Student: The target is the NLPA lipoprotein of Xylophilus ampelinus: MGLYSKRHKTLAAVPDGATVTLPSDPVNAARALNILAQVGWVQVKPGTDPLVVSERDVVSNPKRLKLVPLEAAQAPRSLDDADVAAIPRATSPSPTGCA

The starting design is a 90-residue minibinder: NRQRELWFESVAKDWSERLKKAKDGIGIINIIFDTANLFRKYKKIMSKKILKLLINILKKISKSKYLQKMPWMKAAVKRLIKLIKKQLAQ

Co-folded model of the target and the binder:
Amino acid sequence: MGLYSKRHKTLAAVPDGATVTLPSDPVNAARALNILAQVGWVQVKPGTDPLVVSERDVVSNPKRLKLVPLEAAQAPRSLDDADVAAIPRATSPSPTGCA
Amino acid sequence: NRQRELWFESVAKDWSERLKKAKDGIGIINIIFDTANLFRKYKKIMSKKILKLLINILKKISKSKYLQKMPWMKAAVKRLIKLIKKQLAQ
Repeated sequence: MGLYSKRHKTLAAVPDGATVTLPSDPVNAARALNILAQVGWVQVKPGTDPLVVSERDVVSNPKRLKLVPLEAAQAPRSLDDADVAAIPRATSPSPTGCA
Repeated sequence: NRQRELWFESVAKDWSERLKKAKDGIGIINIIFDTANLFRKYKKIMSKKILKLLINILKKISKSKYLQKMPWMKAAVKRLIKLIKKQLAQ
């Protein structure tokens, strides 16, 4: 998963109040929030298991980002309407998928 | 199942290579989540060999300079190692 934008070339160019789309499923949503925390855009509640965090666990959002959950398959198309999208990788490992 | 075992080994090898090549904390977060998801979904069919491989990947992540920049993730990595060790002991 990574952060992507058609509108902005750098993280520093993303304005306050920007729209950031992320996956709505619990596991990918938690991953996206941790990526947003790693880049310094949000802080999650201390003491919470970061692998299961949700938007309600966000305690700091200094840029006042509008976090918009959506289906992971819609994340690439959301770049037309959002400033940034957290987009899962297209492939994931599956031990039974090749048998 | 031998084919399933080879698949798990291939996945763990890929994640070990991704860890060696990681250049930022985003890459480390992705490996942590991939490992946690695989364990959660398949723990009951994983061999002890595969469980040990996952533990080794997570131990290397614990020593990573990128994890030092993400203190909120340190406890999660330690907890995940503990959960995998609990499964290994069963």

How does it sit on the target?

Tutor: Its second helix lays I26, I29 and F33 against the target's helical stretch from A30 to Q38, while binder N30 and D34 engage target R31. Its fourth helix meets the target loop carrying D49, P50 and L51, and its first reaches target P95. All structures and binding effects here are model predictions, so experiments might show something different.

Student: One candidate is W15->R/I45->L/W72->D. Of these binder residues only W72 has steady contacts, hydrogen bonding to target N34 and resting against A37, Q38 and P50. What happens?

Tutor: Computed binding goes up, and this becomes the incumbent, the design that further replacements build on. D72 hydrogen bonds to the backbone of target G47 and touches P50. Binder M73 gains target N34 and binder A76 gains target L51, though some other contacts go. A small polar residue may suit this loop, but no single replacement can take the credit.

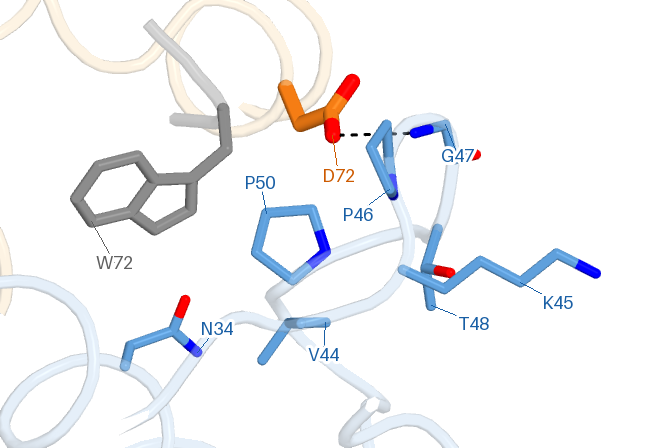
W72->D beside target N34 and loop residues including G47 and P50, with the old side chain gray, the new one orange and the target blue. Here and below, any dashes link polar atoms that lie close in one sampled model; the text goes by what most predictions agree on, which may be fewer bonds.

Student: What about I29->L? The isoleucine lies against target N34, I35 and Q38.

Tutor: It is expected to be a weaker binder. Leucine reaches the same residues, so the contacts explain little. Isoleucine's branching may simply fit this surface better.

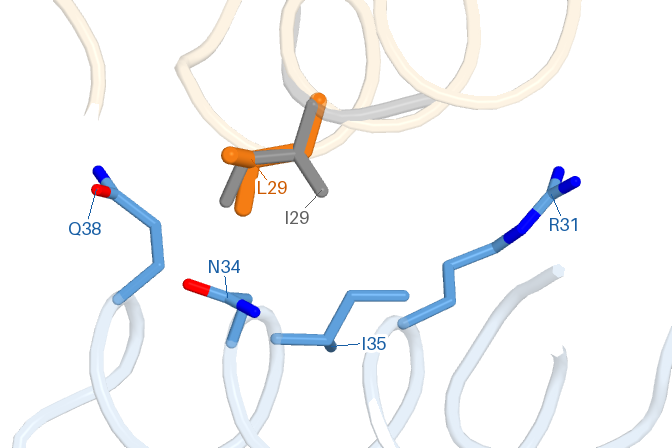
I29->L with target R31, N34, I35 and Q38.

Student: And F33->Y, where the ring rests on target A30, R31 and L51?

Tutor: The modelled interface deteriorates sharply. Tyrosine keeps those neighbours and adds hydrogen bonds to target N34 and the backbones of A30 and P50. However, binder I29 loses target N34 and I35, and binder D72 loses target P50. Accommodating the hydroxyl probably disturbs the surrounding packing.

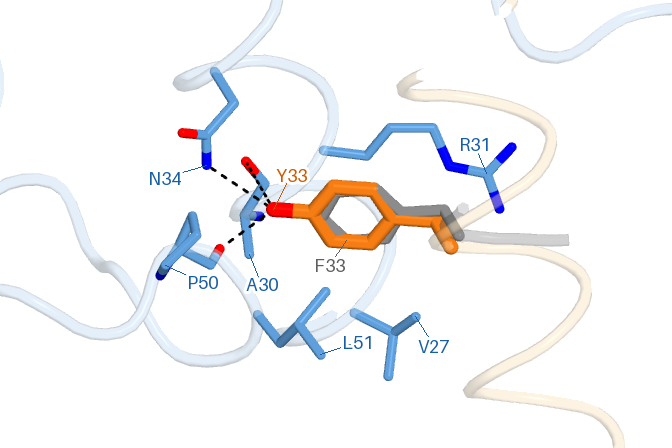
F33->Y among target A30, R31, N34, P50 and L51.

Student: Binder D14 has no steady partner on the target. What does D14->E do?

Tutor: It is predicted to be helpful and joins the incumbent. E14 forms a salt bridge with target R89, plausibly because the extra methylene brings its charge within reach.

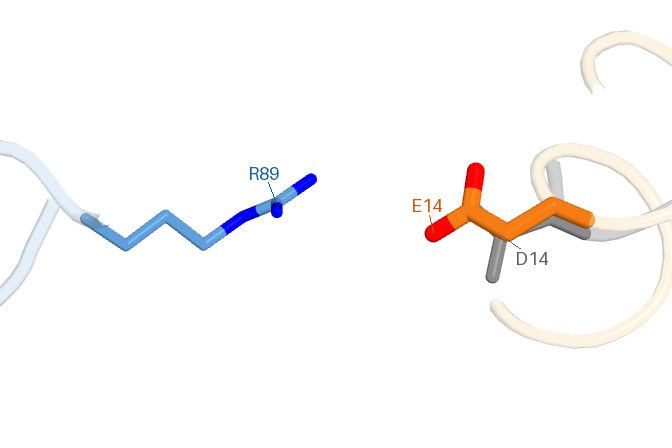
D14->E with target R89.

Student: V11, on the same binder helix, also lacks a steady contact. How does V11->E fare?

Tutor: The modelled interface improves, so E11 is carried forward. It makes no lasting contact either, and binder R4 and Y42 lose target P95. The contacts do not explain the gain.

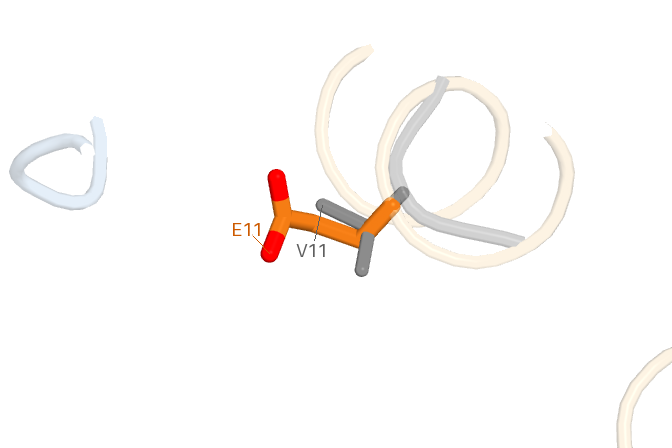
V11->E, with no target residue near enough to draw.

Student: Consider I29->Y/K41->S/M70->F. I29 sits on target N34, I35 and Q38, while binder K41 has no steady partner and M70 grazes target Q38.

Tutor: Computed binding goes down steeply. F70 settles against target Q38, but Y29 loses target I35 and binder I26 loses target Q38. Two new rings may crowd this patch, though their effects cannot be separated from each other or from S41.

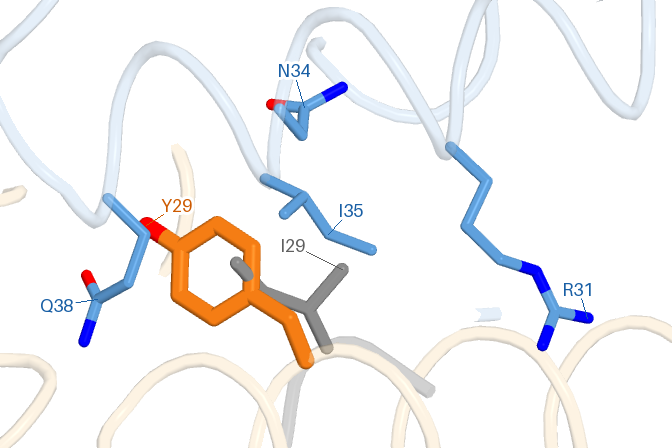
I29->Y with target R31, N34, I35 and Q38.

Student: What of Y42->W? The tyrosine only brushes target S94.

Tutor: It is predicted to be harmless, without a clear gain, so the incumbent stays. W42 lies against target S94 and P95, and binder F8 also reaches that proline. These added contacts apparently count for little.

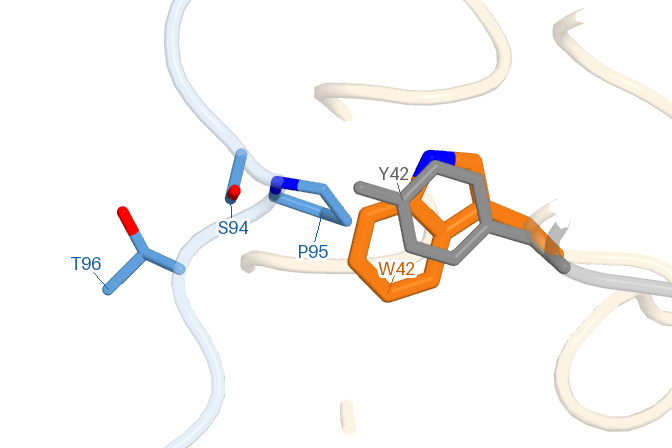
Y42->W with target S94, P95 and T96.

Student: Binder R79 forms a salt bridge with target D49. What follows from R79->W?

Tutor: This candidate is expected to be a weaker binder. Tryptophan finds no steady partner, and binder I26 loses target Q38. Losing the charge pair is the likely cost.

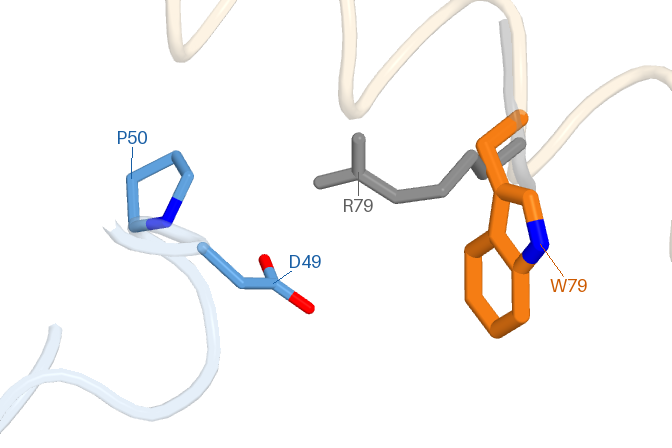
R79->W with target D49 and P50.

Student: And K52->R, at a position in the binder's third helix with no regular target contact?

Tutor: Computed binding is about the same, and K52 stays. Arginine keeps the charge and likewise engages nothing on the target.

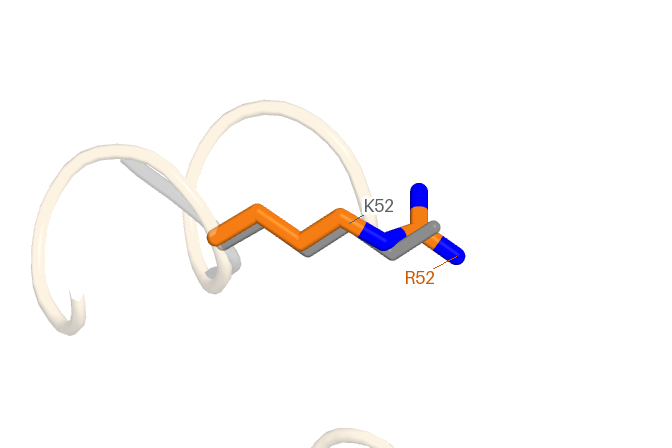
K52->R, with no target residue close enough to show.

Student: How about D34->E/Y42->A/R79->Q? D34 and R79 pair with target R31 and D49 respectively, and Y42 skims target S94.

Tutor: The combination is predicted to be very harmful. E34 still bridges to target R31, but neither A42 nor Q79 holds a contact. Losing the bridge to target D49 fits the R79->W result, although the other replacements may add to the damage.

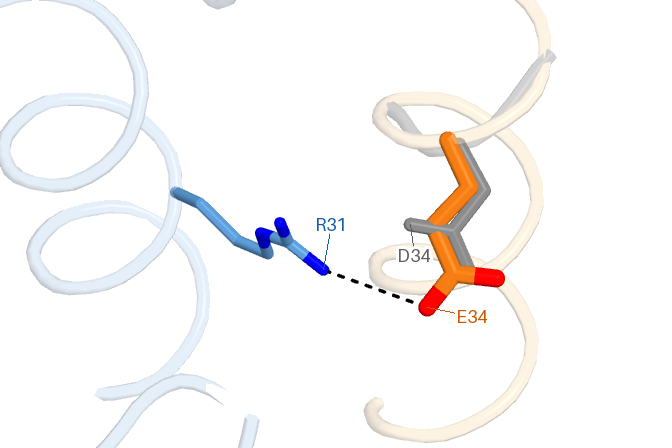
D34->E with target R31.

Student: L67 is in a binder loop, without a steady target contact. What does L67->V change?

Tutor: The modelled interface is essentially unchanged, as valine makes no such contact either, it seems. The incumbent keeps L67.

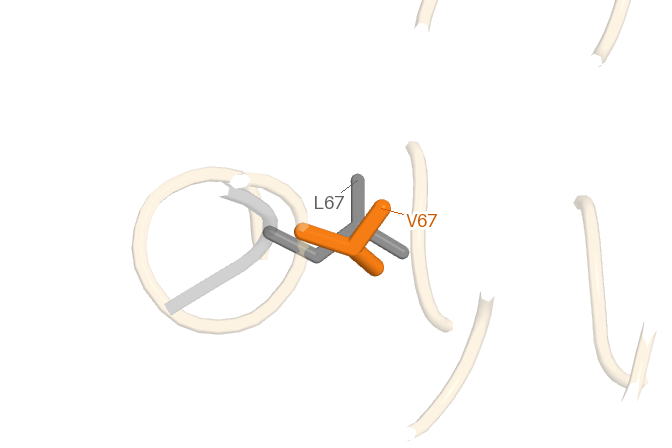
L67->V, with no target residue within drawing range.

Student: Take I26->V/I32->L/Y42->W. I26 rests on target I35 and Q38, while binder I32 and Y42 just graze target L51 and S94 respectively.

Tutor: Computed binding goes down. V26 keeps its partners, L32 has none, W42 again meets target S94 and P95, and binder D72 loses target P50. Since Y42->W alone is neutral, suspicion falls on the smaller residue at 26, the reshaped one at 32, or both.

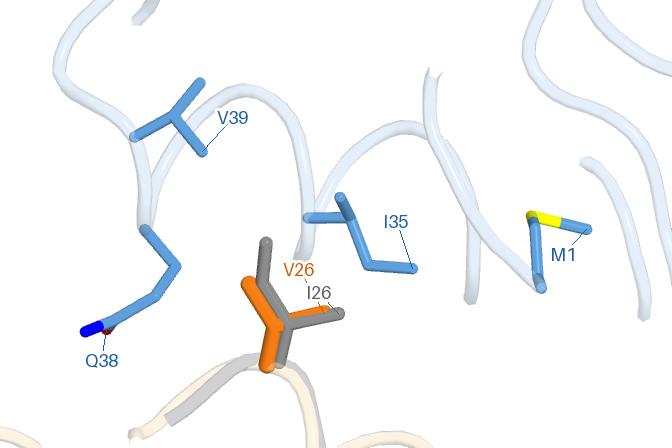
I26->V with target M1, I35, Q38 and V39.

Student: Binder N30 lies against target M1 and hydrogen bonds to its backbone and to target R31. What about N30->E?

Tutor: It is predicted to be harmful. E30 keeps the M1 contacts and makes a salt bridge with R31, yet binder I29 loses target I35 and binder M73 loses target N34. With binder D34 already pairing with that arginine, a second, longer acid may add little while unsettling the packing.

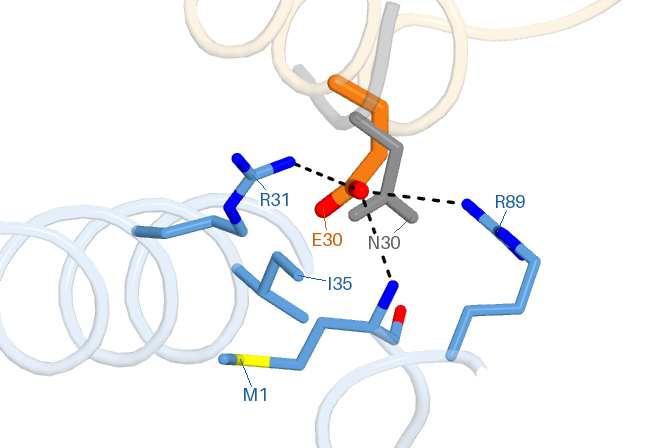
N30->E with target M1, R31, I35 and R89.

Student: And D34->T/A76->Q/R79->E? D34 and R79 bridge to target R31 and D49, and binder A76 sits against target P50 and L51.

Tutor: It is expected to be a far weaker binder. The prediction cannot place it reliably, so its contacts are unknown. Plausibly T34 gives up a charge pair, Q76 crowds the loop and E79 repels target D49, but none of these effects is isolated.

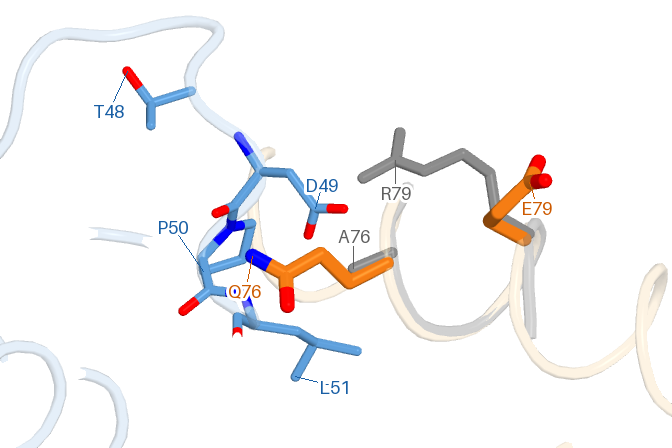
A76->Q/R79->E laid onto the earlier design's pose, with target T48, D49, P50 and L51.

Student: What does K43->P do? The lysine is in the binder's second helix and has no steady target partner.

Tutor: Computed binding holds about level, and the incumbent stands. P43 has no partner either, while the bridge from binder E14 to target R89 reappears, suggesting that it comes and goes. Proline usually strains helices, but seems tolerated here.

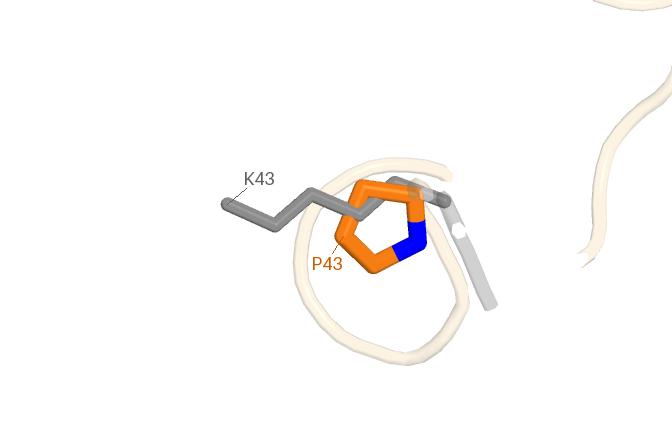
K43->P, with no target residue near enough to appear.

Student: And L83->K, in the binder's fourth helix, where the leucine makes no lasting target contact?

Tutor: It is predicted to be harmless but is not adopted. Lysine also stays off the target, which probably explains the indifference.

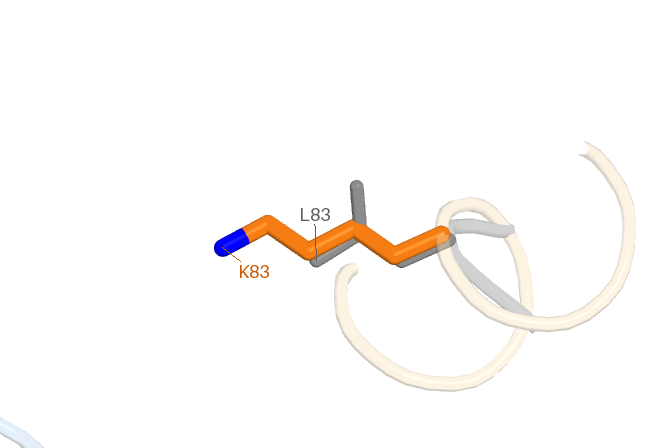
L83->K, with no target residue close enough to draw.

Student: Which design comes out best overall?

Tutor: The incumbent carrying V11->E/D14->E/W15->R/I45->L/W72->D, which is expected to be a much stronger binder than the start and has a confidently predicted interface: NRQRELWFESEAKERSERLKKAKDGIGIINIIFDTANLFRKYKKLMSKKILKLLINILKKISKSKYLQKMPDMKAAVKRLIKLIKKQLAQ

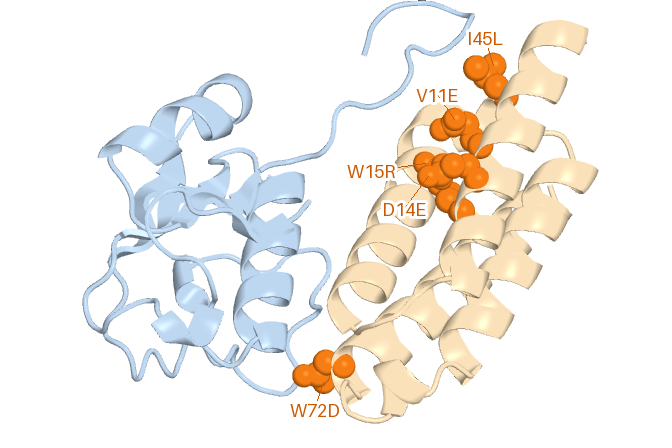
The whole final complex, with the target pale blue, the binder pale orange and the side chains that differ from the start as orange spheres.

Student: So what does this target want from a binder?

Tutor: The predictions favor closely fitted hydrophobic side chains against the target helix: isoleucine at binder position 29, phenylalanine at 33 and, less certainly, isoleucine at 26. They favor neutral N30 beside acidic D34 to meet target R31, and positive R79 opposite target D49. Binder D72, M73 and A76 cover the target loop around P50, though none is tested alone. Glutamates at binder positions 11 and 14 raise computed binding, the latter perhaps through an intermittent bridge to target R89.

They disfavor reshaping binder position 29, adding a hydroxyl at 33, putting glutamate at 30 or giving up the arginine at 79. A new hydrogen bond or salt bridge does not appear to pay when the neighbouring packing is lost.